Student: What surface does this 90-residue minibinder cover on its target, inosine triphosphate pyrophosphatase from leotiomyceta?

Target: MASPRLKTLHFVTGNVKKLAEAKGILGDIIELTSQAIDIPEIQGSLDEIARDKCQKAADAVGGPVLVEDSGLGFNALGGLPGPYIRHFYARLGNDGLYNLLAAYPDKSARAACTYAYSAGPGSEPLLFQGYTEGVIVPKRGSGGFAFDPIFEYQGHTYAEMSFEEKNRVSERFRALEKLKAWLRGDEYQSETGKN

Starting binder: GKEEKKRQELRDFLAEVHRNIQVAERKAKRGGPKLAEQLAKVNVLFAKLAVIEGMLANPDVKNDDIQEALVNLVVAIMALWEEVQRAIDQ

A model of the two together, with the target as the first chain:
């Protein structure tokens, strides 16, 4: 499925850091605009949530949109909290999240990001996924946001990384690179078809 | 309220952006004369940061304008890192 010939792309987000990252990665090939719209999230997999959010955002905007959703899965907890990480973080903070694994020697985790694009109301969203495997550690570092201080990749937490360091390894960067490739003319590659 | 909470978030983000320009500065300095042009561009980034610091200190400047300026500065930092990497790879 070939990309449309877009000059602009409307990123529905209220997170300034997500906007800055997306503009930095995509800005040489497309003009990003942004708007914060409060869209309730359903229960489901990260991809189901991102698809539903994208459909609702397209309806609200009346045209092409981009949305994003993120998850953090603890392998010892069967992939939970998964897409619900925002709610867990809000209640527990980073110390509380780390303490969820106190009884488990396996501290491994997967950070996940799904960008979803829709051409407009009624169009089926396209999904672009990124994943980074890491380890949950006691919090370190002052940068980034949310769970970044407890998610360690190859010896450094995301919060200890510069923008450049994080943008080489993060799940969000990896998802955006797939989106960028599609926007440049590559054929769409669904992760569902790669099971 | 919401506006002051957003303003504090922007102050915190500016501090993170400042630290990232310092990382770029250190990388450019380690490259010596090969990266002199890039080091000069780092100084431009510090000047842009100072403008944004002034915007934050002025209560008449709207949060949306500060957000836009910060986003643009982050984009410029990312572009400079790519430029530094290309220069090192040559």
């Amino acid at each position: 499925m070939a990309s449309p010939r877009l000059k602009t792309l409307h990123f529905v987000t209220g997170n300034v850091k997500k906007l800055a990252e997306a503009k930095g990665i995509l800005g040489d090939i497309i003009e990003l605009t942004s708007q914060a719209i409060d869209i309730p999230e359903i229960q489901g997999s990260l991809d189901e949530i991102a698809r539903d959010k994208c459909q609702k955002a397209a309806d609200a905007v009346g045209g092409p949109v981009l949305v994003e959703d993120s998850g953090l899965g603890f392998n010892a907890l069967g992939g939970l909290p998964g897409p619900y990480i925002r709610h867990f973080y809000a209640r527990l903070g980073n110390d509380g999240l780390y303490n969820l694994l106190a009884a488990y020697p396996d501290k491994s985790a997967r950070a996940a990001c799904t960008y979803a694009y829709s051409a407009g109301p009624g169009s089926e969203p396209l999904l672009f996924q990124g994943y980074t495997e890491g380890v949950i550690v006691p919090k370190r570092g002052s940068g980034g946001f949310a769970f970044d201080p407890i998610f360690e990749y190859q010896g450094h937490t995301y919060a200890e990384m510069s923008f450049e360091e994080k943008n080489r390894v993060s799940e969000r960067f990896r998802a955006l690179e797939k989106l960028k490739a599609w926007l440049r003319g590559d054929e769409y590659q669904s992760e569902t078809g790669k099971n | 309220g919401k506006e002051e909470k957003k303003r504090q978030e922007l102050r915190d983000f500016l501090a993170e952006v400042h630290r990232n320009i310092q990382v770029a500065e250190r990388k450019a300095k380690r490259g010596g004369p090969k990266l002199a042009e890039q080091l000069a561009k780092v100084n431009v980034l510090f000047a842009k940061l100072a403008v944004i610091e002034g915007m934050l200190a002025n209560p008449d400047v709207k949060n949306d304008d500060i957000q836009e300026a910060l986003v643009n500065l982050v984009v410029a930092i990312m572009a400079l890192w790519e430029e530094v990497q290309r220069a090192i790879d040559q």

Tutor: It covers a helical stretch of the target from V16 to I25, the loop from S142 to G144, and the region around F163. The binder's first and third helices lie against this surface. The structures and binding effects described here all come from computation, not experiment. Each variant is compared with the reference, the best design so far, which is initially the starting binder.

Student: Should I worry about what V75A does to binding?

Tutor: No, predicted binding is about the same. In the binder's third helix, alanine rests against target K23 just as valine does. Binder N72 gains a hydrogen bond to that lysine, and binder M78 and W81 reach target E164 and R168, respectively, but there is no net benefit. The reference keeps V75.

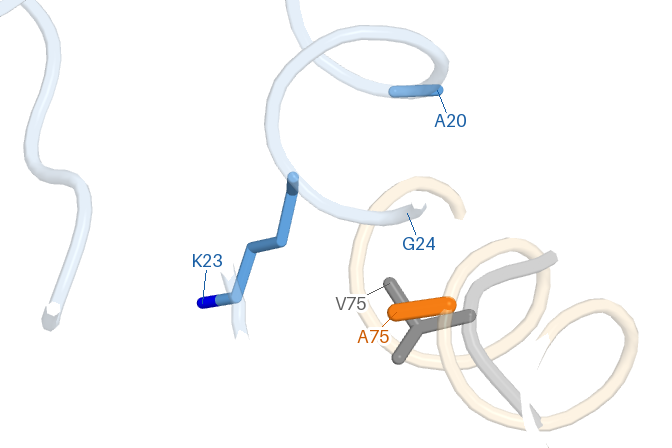
V75A is shown beside target A20, K23 and G24, with the old side chain gray, the new one orange and target residues blue. The close-ups each come from a single predicted structure, whose polar contacts are dashed; the text counts only contacts that most of the models share.

Student: Which way does affinity move with K6S?

Tutor: It is predicted to stay put. K6, in the binder's first helix, only grazes target G14 and V16, and serine makes no lasting contact. There seems to be little to lose by shortening this side chain.

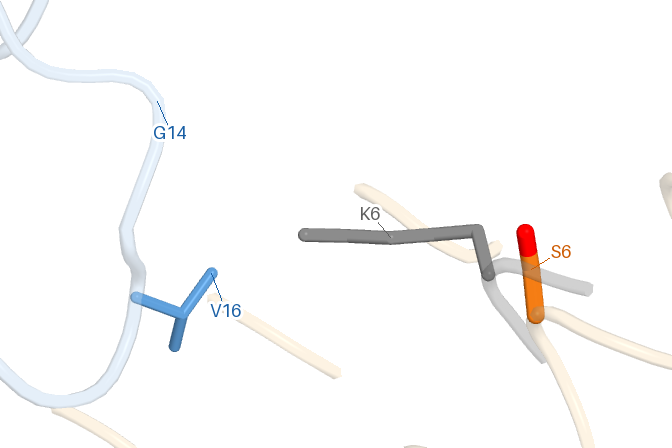
K6S is shown near target G14 and V16.

Student: Will K6R let the binder engage the target more strongly?

Tutor: No, about as strongly, by prediction. Arginine keeps the positive charge but does not turn lysine's glancing touch into a stable contact. K6 stays.

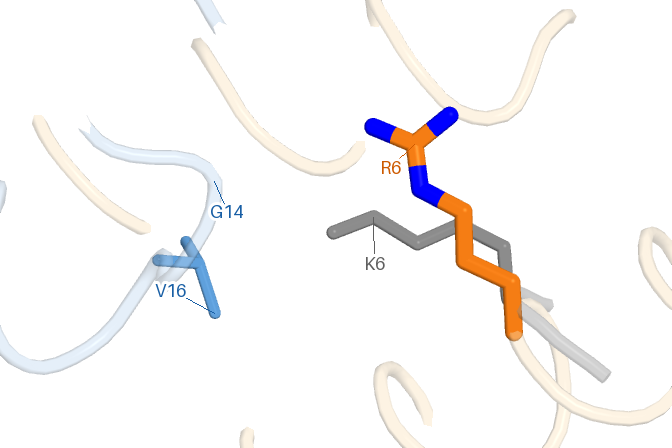
K6R is shown with target G14 and V16.

Student: Is binding lost or gained with R19K?

Tutor: Neither; it is expected to be preserved. R19 in the binder's first helix brushes target S142 and G143, whereas lysine hydrogen-bonds to S142. Such a bond may gain little over bonding to water, and the change is not kept.

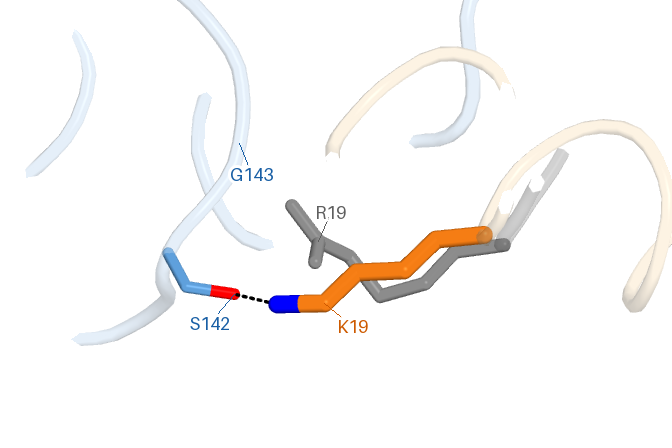
R19K is shown next to target S142 and G143.

Student: If we swap in V17R, does the binder hold on any differently?

Tutor: Yes, its predicted hold is far weaker. V17 in the binder's first helix sits against target F163, and with arginine there is no reliable bound arrangement to inspect. A long, charged side chain probably fits poorly where a small nonpolar one meets the ring.

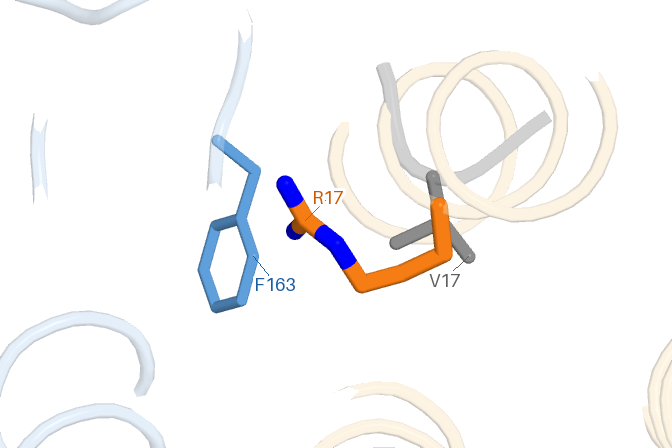
V17R is shown beside target F163.

Student: Does N20W make a better or a worse binder?

Tutor: Neither; it is computed to be comparable. N20 in the binder's first helix touches target S162 and F163 and hydrogen-bonds to the F163 backbone. Tryptophan instead lies against target F145 and F163. Binder F13 and E16 also reach F145, but E16 loses its salt bridge to target K17 and its packing against G143 and F163. The gains and losses may cancel, and N20 stays.

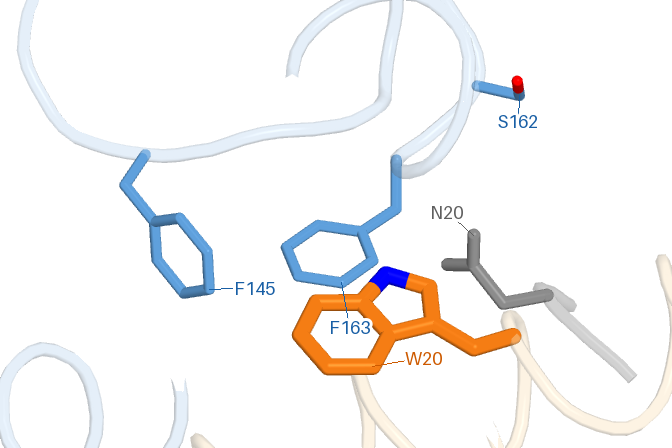
N20W is shown among target F145, S162 and F163.

Student: Is V74K any cause for concern?

Tutor: Yes, binding is predicted to worsen. V74 in the binder's third helix contacts target A20 and F163, while lysine keeps only A20. Binder E16 also loses its contacts with target G143, G144 and F163. A charge in this nonpolar spot seems to unsettle the neighbouring interface too.

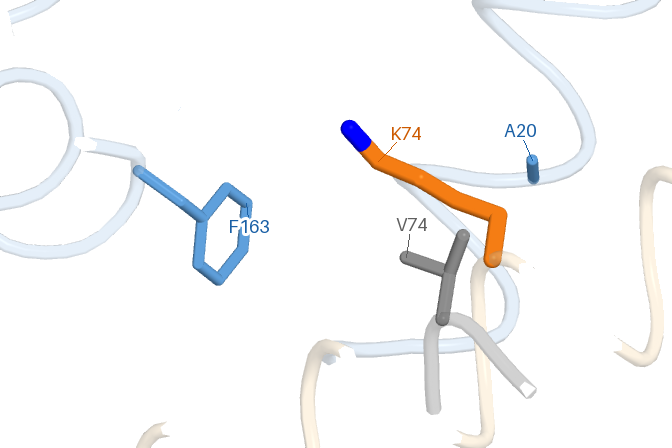
V74K is shown with target A20 and F163.

Student: In which direction does V74D take affinity?

Tutor: Steeply downward, in the prediction. No dependable placement of the binder emerges, so the new contacts are unknown. Aspartate would probably have to shed water beside target A20 and F163, neither of which can offset its charge. The reference keeps V74.

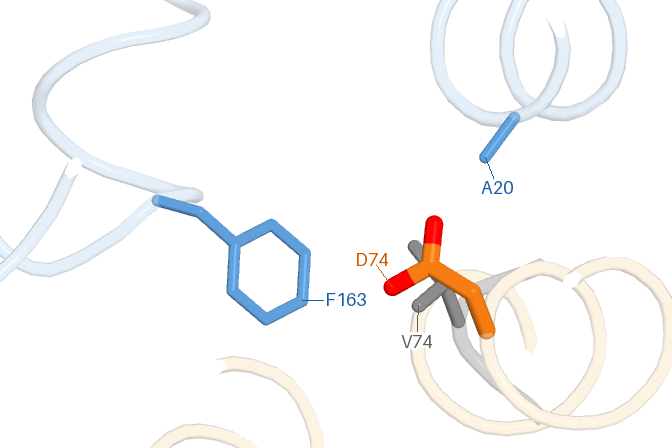
V74D is shown beside target A20 and F163.

Student: Does the binder engage more strongly with V71W?

Tutor: No, it is modelled to engage far less strongly. In the binder's third helix, both valine and tryptophan contact target L19, A20 and K23, so the contacts alone don't explain the drop. The large ring may be too bulky for the helices to sit comfortably together.

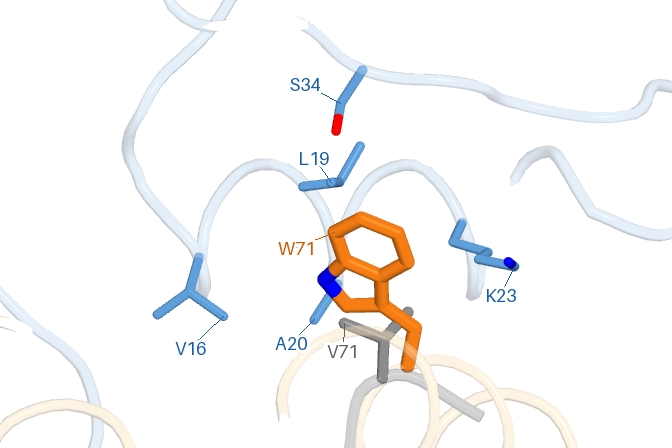
V71W is shown with target V16, L19, A20, K23 and S34.

Student: Is binding gained or lost with E16N?

Tutor: Predicted binding declines sharply. E16 in the binder's first helix forms a salt bridge with target K17, touches G143 and F163, and hydrogen-bonds to the G144 backbone. Asparagine retains the packing and the backbone bond but not the salt bridge, which suggests that the charge pair matters a great deal. E16 stays.

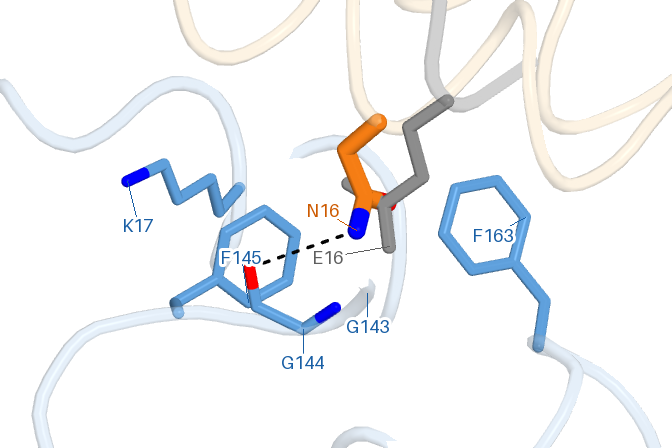
E16N is shown among target K17, G143, G144, F145 and F163.

Student: Does swapping in E82R alter the binder's hold?

Tutor: Yes, it is predicted to hold on better. E82 in the binder's third helix has no persistent contact with the target, whereas arginine hydrogen-bonds to the backbone of target G24. Arginine is longer and can donate a bond to a carbonyl oxygen, which plausibly explains the gain. This variant becomes the reference.

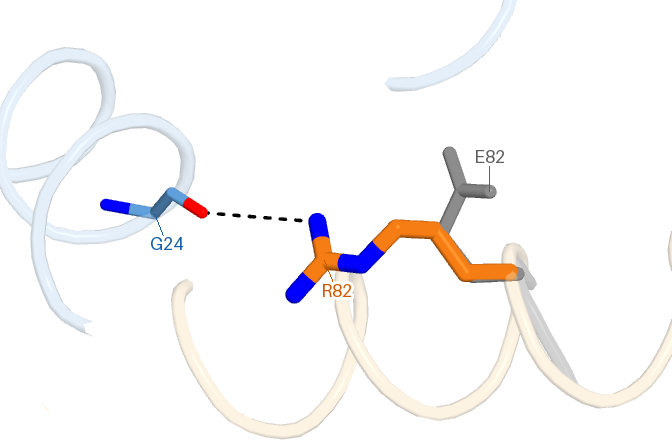
E82R is shown near target G24.

Student: On that background, is the binder better or worse with V17Y?

Tutor: Far worse, according to the prediction. Tyrosine still meets target F163, and binder M78 gains a contact with that ring. However, binder E16 no longer packs against target G143 and F163, and binder N20 loses target S162. As with arginine, the likely problem is too large a side chain for valine's space.

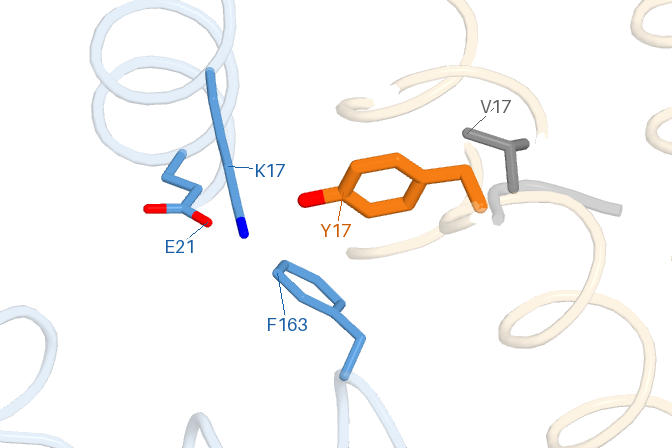
V17Y is shown with target K17, E21 and F163.

Student: Should I worry about the effect of F13Y?

Tutor: No, it is expected to enhance binding. In the binder's first helix, either ring lies against target V16 and K17, so the contacts don't reveal why. Tyrosine keeps the aromatic surface, and its hydroxyl may suit the partly polar surroundings. The reference now carries F13Y+E82R.

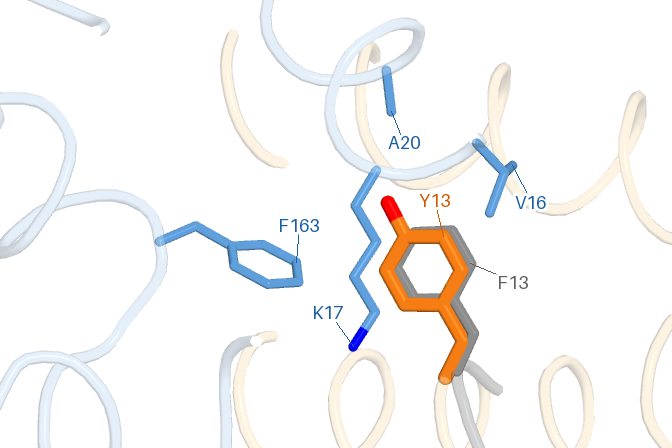
F13Y is shown among target V16, K17, A20 and F163.

Student: Where does affinity go with I77L?

Tutor: Upward, as modelled. I77 in the binder's third helix makes no consistent target contact, but leucine reaches target F163. Binder M78 also gains target E21, while binder V74 loses F163 and binder R19 loses a hydrogen bond it makes to target S142 in the reference. Leucine branches farther from the backbone, which may bring its methyl groups closer to the ring. This change is carried forward too.

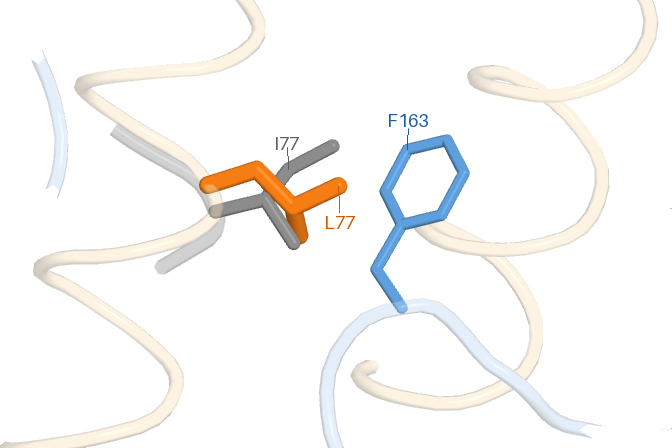
I77L is shown beside target F163.

Student: Will K6M make the binder engage more strongly?

Tutor: No, predicted strength is about the same. Lysine skims target G14 and V16, and methionine finds no stable contact despite being nonpolar. The reference is unchanged.

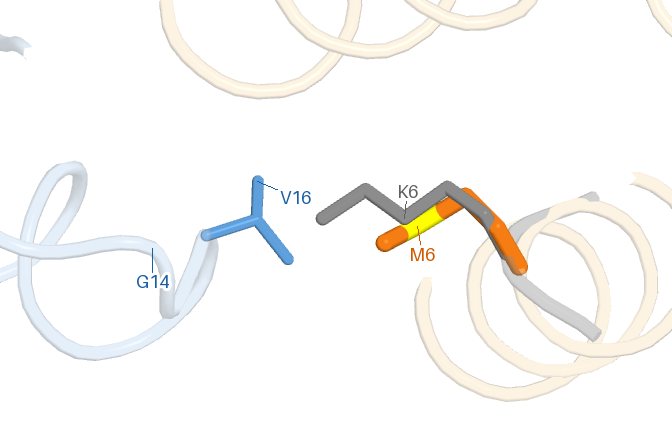
K6M is shown near target G14 and V16.

Student: Which design ranks best overall?

Tutor: The one with F13Y+I77L+E82R. It is predicted to bind far better than the starting binder, and its interface is modelled with confidence.

Its sequence is: GKEEKKRQELRDYLAEVHRNIQVAERKAKRGGPKLAEQLAKVNVLFAKLAVIEGMLANPDVKNDDIQEALVNLVVALMALWREVQRAIDQ

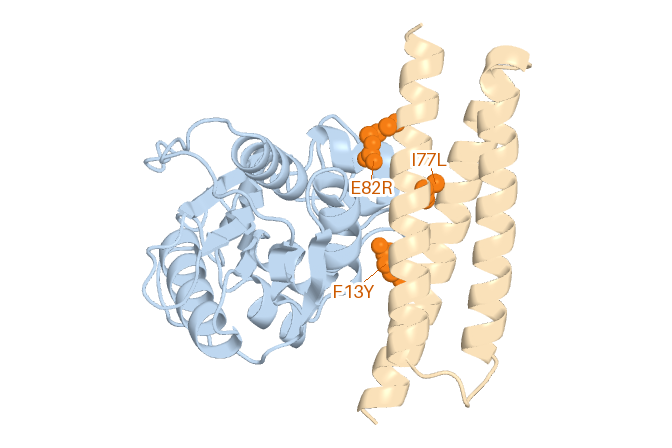
The whole complex is shown with the target pale blue, the binder pale orange and the side chains changed by F13Y+I77L+E82R as orange spheres.

Student: What does this target want from a binder?

Tutor: The predictions favor close-fitting nonpolar side chains around target F163 and A20: valine at binder positions 17, 71 and 74, and leucine at 77. They favor tyrosine at binder position 13 against target V16 and K17, glutamate at 16 to pair with target K17, and arginine at 82 to reach the backbone of target G24.

Binder positions 6, 19, 20 and 75 tolerate the replacements tried without benefiting, so an added contact is not enough in itself. The predictions argue against large side chains at binder positions 17 and 71, either charge at 74, and giving up the negative charge at 16.